Reading a nanobody interface through its mutations

The starting design is a nanobody that sits against a helix and a strand of its target, UPF0102 protein CVV03_03100 from Bacillota. All structures and binding effects described here are computed, and none is an experimental measurement.

Target: MAISVVFNLNNRFNNRELGALGENLVISILKEKGCAILRQNFRSRYGEIDIVAKDRGSIVFIEVKTRKSTRYGTPEEAVDLRKQKQLRLMALHYLSKHFTPSAGYRFDVYSILLNKDNQPESIKVLENCF

Starting nanobody: QVQLVESGGGVVQPGRSLRLSCAASGSTSSIYIMGWYRQAPGKQRELVASIYGGSSYTNYADSVKGRFTISRDNSKNTMYLQMNSLKPEDTAVYYCYATELDRYGNIYYFNDKYWGQGTQVTVSS

Numbering runs sequentially along each chain, without an antibody scheme. The binder's CDR3 pairs backbone to backbone with the target strand: N106 with V125, Y108 with I123, and F110 with E121. The rings of Y108 and F110 also reach the target helix, at I29 and L25 respectively. CDR1 and CDR2 cover that helix from L21 to E32, while binder Y97 hydrogen-bonds to target Q119. Each variant is built on and compared with the incumbent, the best design so far.

What does S55F+Y108G do? Computed binding goes down sharply, and the model cannot place the binder reliably. In CDR2, S55 lay against target N24, while Y108 covered target I29 and V125. Glycine removes that ring and may loosen the strand pairing, and phenylalanine may crowd the helix, so either could be responsible.

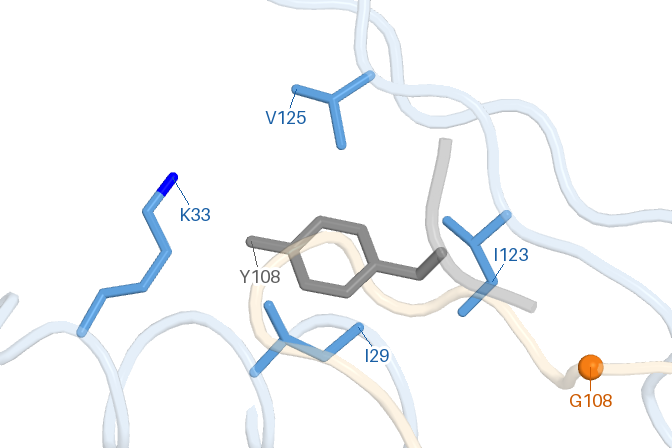
Y108G near target I29, K33, I123 and V125, with the variant laid onto the earlier pose; the old side chain is gray, the new one orange and target residues blue. The close-ups each come from a single predicted structure, whose polar contacts are dashed; the text counts only contacts that most of the models share.

How does Y57A+Y97S fare? It is predicted to weaken binding. Y57 in CDR2 rested on target L21 and Y97 bonded to target Q119, but neither short replacement keeps a stable contact. The binder shifts, and its I33 leaves target P120. At least one of these long side chains probably helps hold it in position.

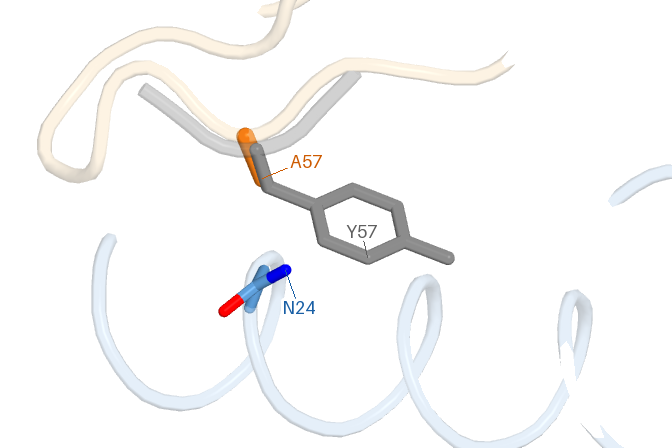
Y57A near target N24, with the old binder laid onto the new pose.

What about Y57F? The predicted effect is positive, and this variant becomes the incumbent. Without its hydroxyl, the ring still meets target L21 and also reaches N24, suggesting that a nonpolar ring suits this part of the helix. Binder Y32 and Y37 gain hydrogen bonds to target S28 and D117, and Y108 settles against target I123, although binder Y52, L101 and Y109 each lose a contact.

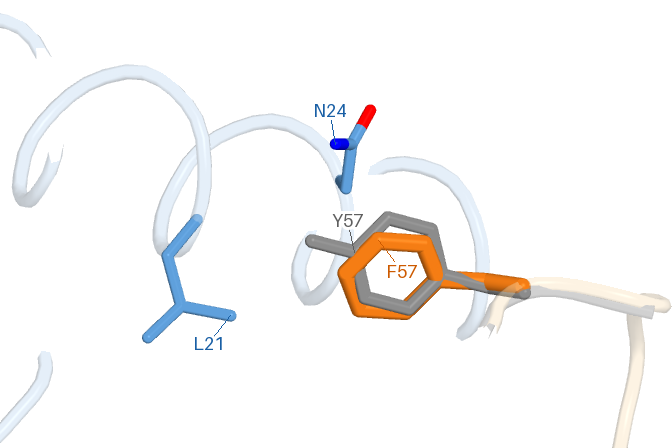
Y57F beside target L21 and N24, with the old binder laid onto the new pose.

What happens with S50T+G53H? The variant is much less likely to bind, by the model. In CDR2, threonine loses the faint contact S50 had with target Q119. Histidine only brushes target S28, as glycine did, along with E32. Some contacts return elsewhere, but the three just gained by binder Y32, Y37 and Y108 disappear. Added bulk at either position may disturb how the loop sits.

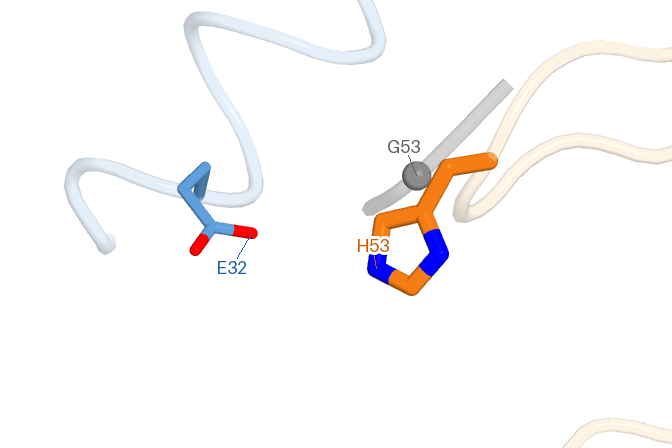
G53H beside target E32.

How does Y32F+I107T compare? Computed binding goes up, and both mutations join the incumbent. In CDR1, F32 gives up the hydrogen bond to target S28 but lies across S28, I29 and E32, plausibly a good seat for a nonpolar ring. In CDR3, I107 leaned on target K124, whereas T107 only grazes S122, I123 and K124. Binder S55 gains a hydrogen bond to target S28, and N106 loses one to the target V125 backbone. The credit cannot be divided between the two mutations.

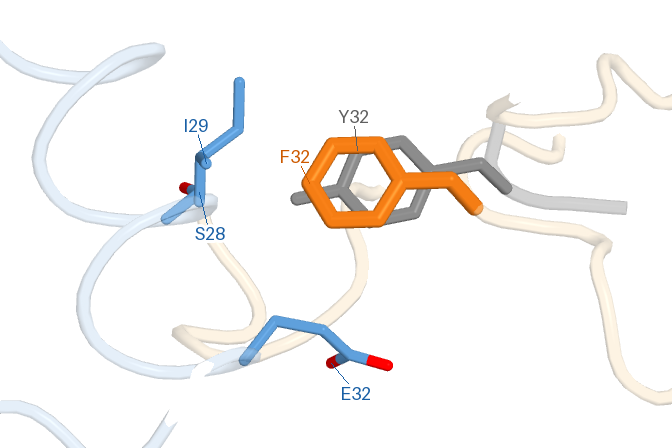
Y32F beside target S28, I29 and E32.

What comes of N59D+Y108R? The predicted effect is strongly negative. Binder position 59 trades a marginal contact with target Q119 for one with L21. Y108 covered target I29, I123 and V125, but arginine only skims I123, the backbone pairing there is lost, and the binder shifts. A charge probably suits this hydrophobic patch poorly, though N59D may contribute.

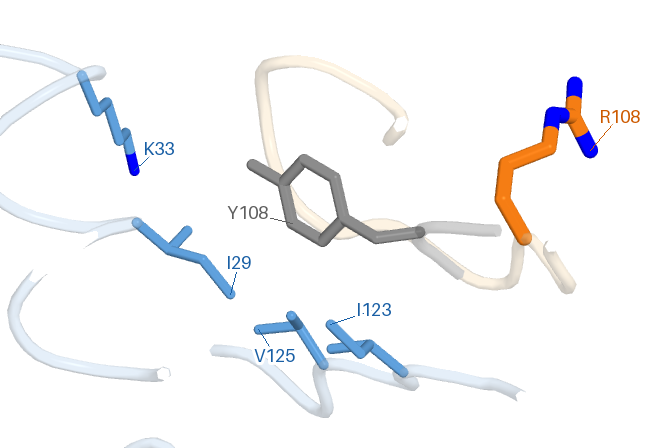
Y108R beside target I29, K33, I123 and V125.

And T107M? This mutation is predicted to weaken binding. Methionine makes fuller contact than threonine, reaching target P120, S122 and I123 and pairing with the I123 backbone. However, binder F110 loses its backbone bond to target E121 and its contact with S122. The local gain seems to come at the expense of the existing strand pairing.

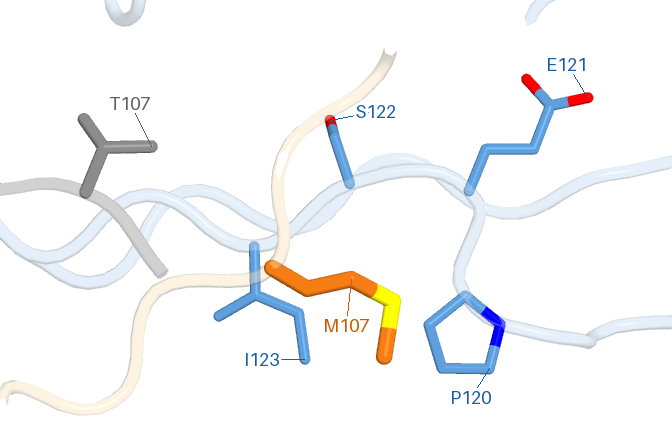
T107M beside target P120, E121, S122 and I123, with the old binder laid onto the new pose.

What does S56T do? Computed binding stays about level, and the incumbent stands. Neither serine nor threonine at this CDR2 position keeps in touch with the target, so the extra methyl group has little to act on.

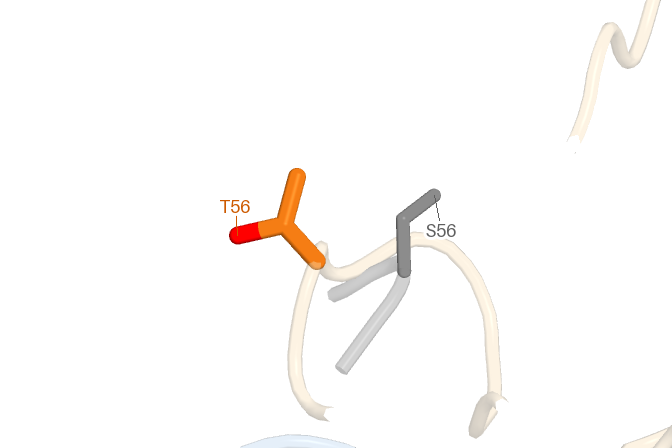
S56T, with no target residue close enough to draw.

How does F32V+F110W fare? It is predicted to weaken binding greatly, and no trustworthy pose emerges. F32 spanned target S28, I29 and E32, while F110 lay along target P120 to I123. Valine may be too short for the first site, or tryptophan too large for the second; this pair cannot tell us which.

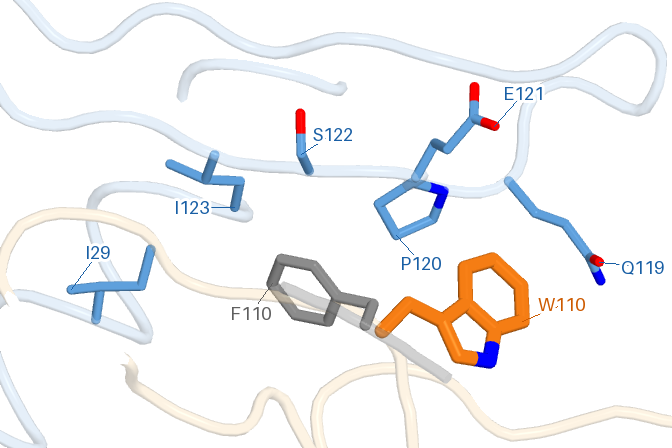
F110W beside target I29 and Q119 through I123.

What about Y52K+N59K? Computed binding falls steeply, again without a dependable pose. Y52 rested against target L25, and N59 was only just in reach of target Q119. Replacing a ring with a charge beside leucine is a plausible cause, but the second lysine in CDR2 could also matter.

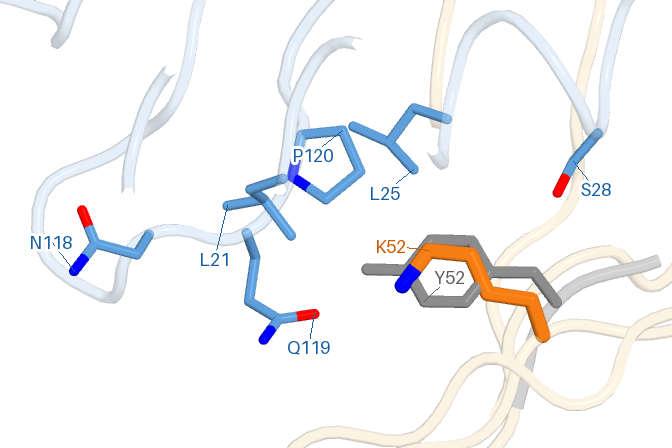
Y52K beside target L21, L25, S28, N118, Q119 and P120.

What happens with N59G? The predicted effect is roughly neutral, so it is not kept. Glycine exchanges the light touch on target Q119 for equally light ones on F7 and L9. Binder L47, T56's predecessor S56, and F57 also meet the target's N-terminal segment, while S55 leaves target S28. The asparagine side chain appears dispensable, and the new contacts bring no evident benefit.

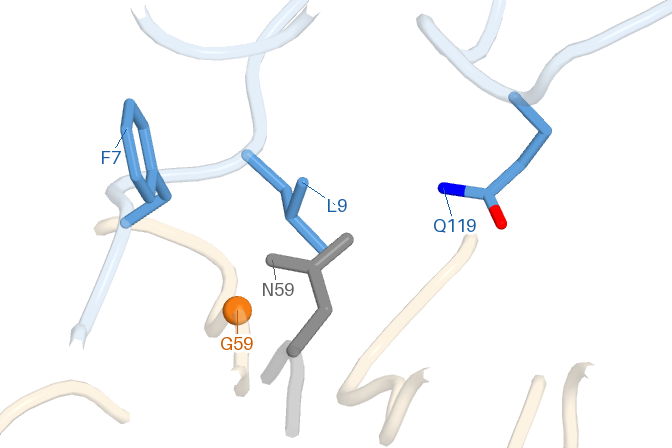
N59G beside target F7, L9 and Q119.

How does S56T+L101K compare? It is predicted to strengthen binding and becomes the incumbent. In CDR3, L101 had no lasting contact, but lysine forms a salt bridge with target E32, which loses a hydrogen bond to the binder's G54 backbone. T56 remains out of contact. Since S56T alone made little difference, the new charge pair is the likely source of the gain.

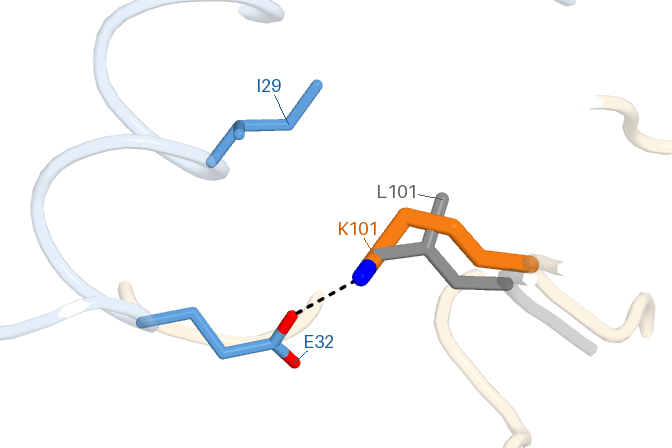
L101K beside target I29 and E32.

What comes of F57S? Computed binding goes down. Serine still touches target N24, as phenylalanine did, so the contacts alone do not explain the drop. A ring may cover more of the helix or support CDR2 better, which would also fit the loss with Y57A+Y97S.

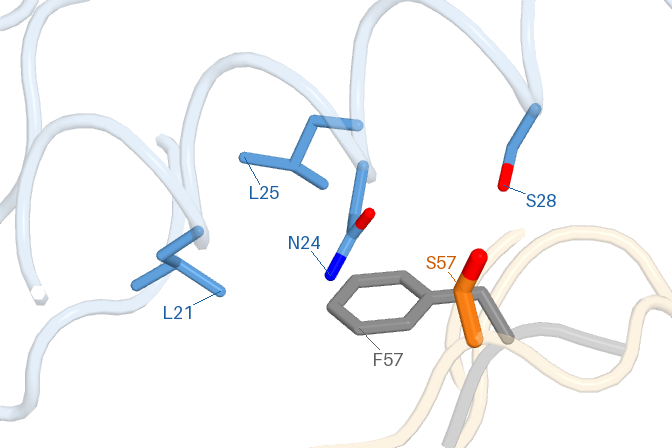
F57S beside target L21, N24, L25 and S28.

What does S55G+Y109E do? The variant is about as likely to bind as the incumbent, by the model, and is set aside. Binder position 55 has no regular contact before or after. Y109 lay against target S122, whereas glutamate just reaches E121, and binder T107 leaves target K124. These contacts seem to matter little.

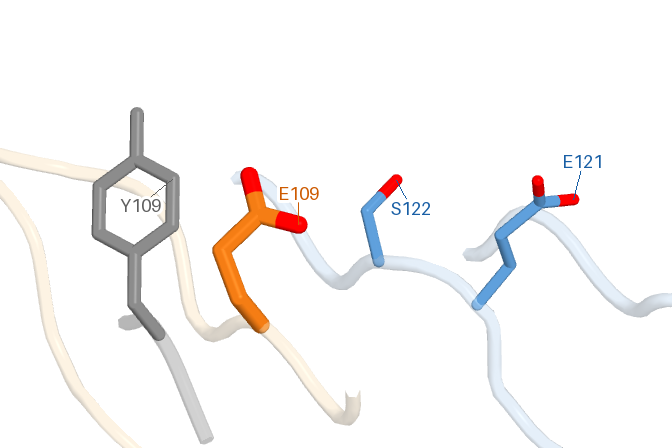
Y109E beside target E121 and S122.

And S55G alone? Predicted binding is essentially unchanged, and the incumbent stays. Neither residue holds a contact with the target. This also suggests that Y109E was close to neutral in the preceding pair.

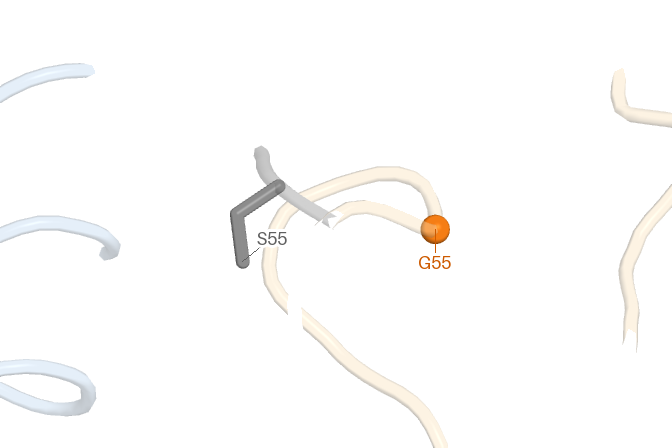
S55G, with the old binder laid onto the new pose and no target residue close enough to draw.

How does Y97F fare? Computed binding hardly moves, so the tyrosine stays. Phenylalanine cannot hydrogen-bond to target Q119 and only brushes it, which suggests that this bond contributes little.

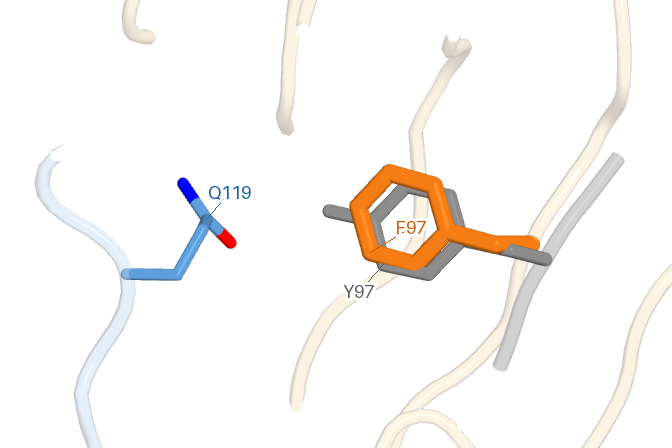
Y97F beside target Q119.

The best design overall carries Y32F+S56T+Y57F+L101K+I107T. Its predicted binding is far better than that of the start, and the model is confident in its interface.

Final nanobody: QVQLVESGGGVVQPGRSLRLSCAASGSTSSIFIMGWYRQAPGKQRELVASIYGGSTFTNYADSVKGRFTISRDNSKNTMYLQMNSLKPEDTAVYYCYATEKDRYGNTYYFNDKYWGQGTQVTVSS

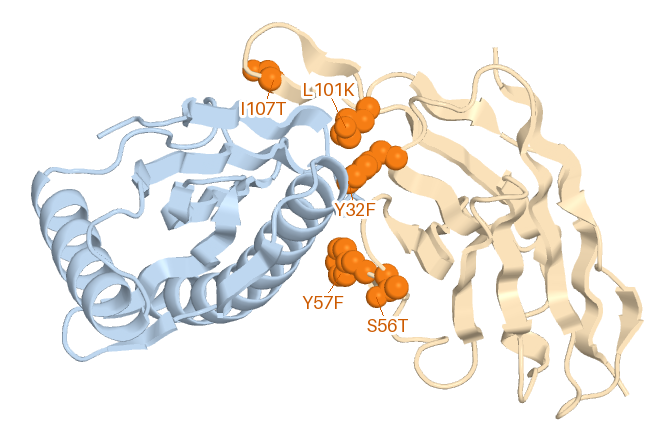
The final complex, with the target pale blue, the binder pale orange and side chains that differ from the start as orange spheres.

The predictions favor a binder that pairs with the target strand and lays aromatic rings against the neighboring helix. Binder N106, Y108 and F110 make the backbone bonds, with Y108 covering target I29, I123 and V125, and F110 lying along P120 to I123. On the helix, the favored residues are F32 over target S28, I29 and E32, Y52 against L25, and F57 against N24, with K101 to meet the charge of E32. The evidence for F32, Y52, Y108 and F110 comes from paired mutations and is less certain than that for F57.

Binder positions 55, 56, 59, 97 and 109 tolerate the particular swaps that proved neutral in the model. The predictions argue against serine at 57 and methionine at 107 and, more tentatively, against shrinking the other rings, enlarging F110, adding bulk at 50 or 53, or placing a charge at 52 or 108.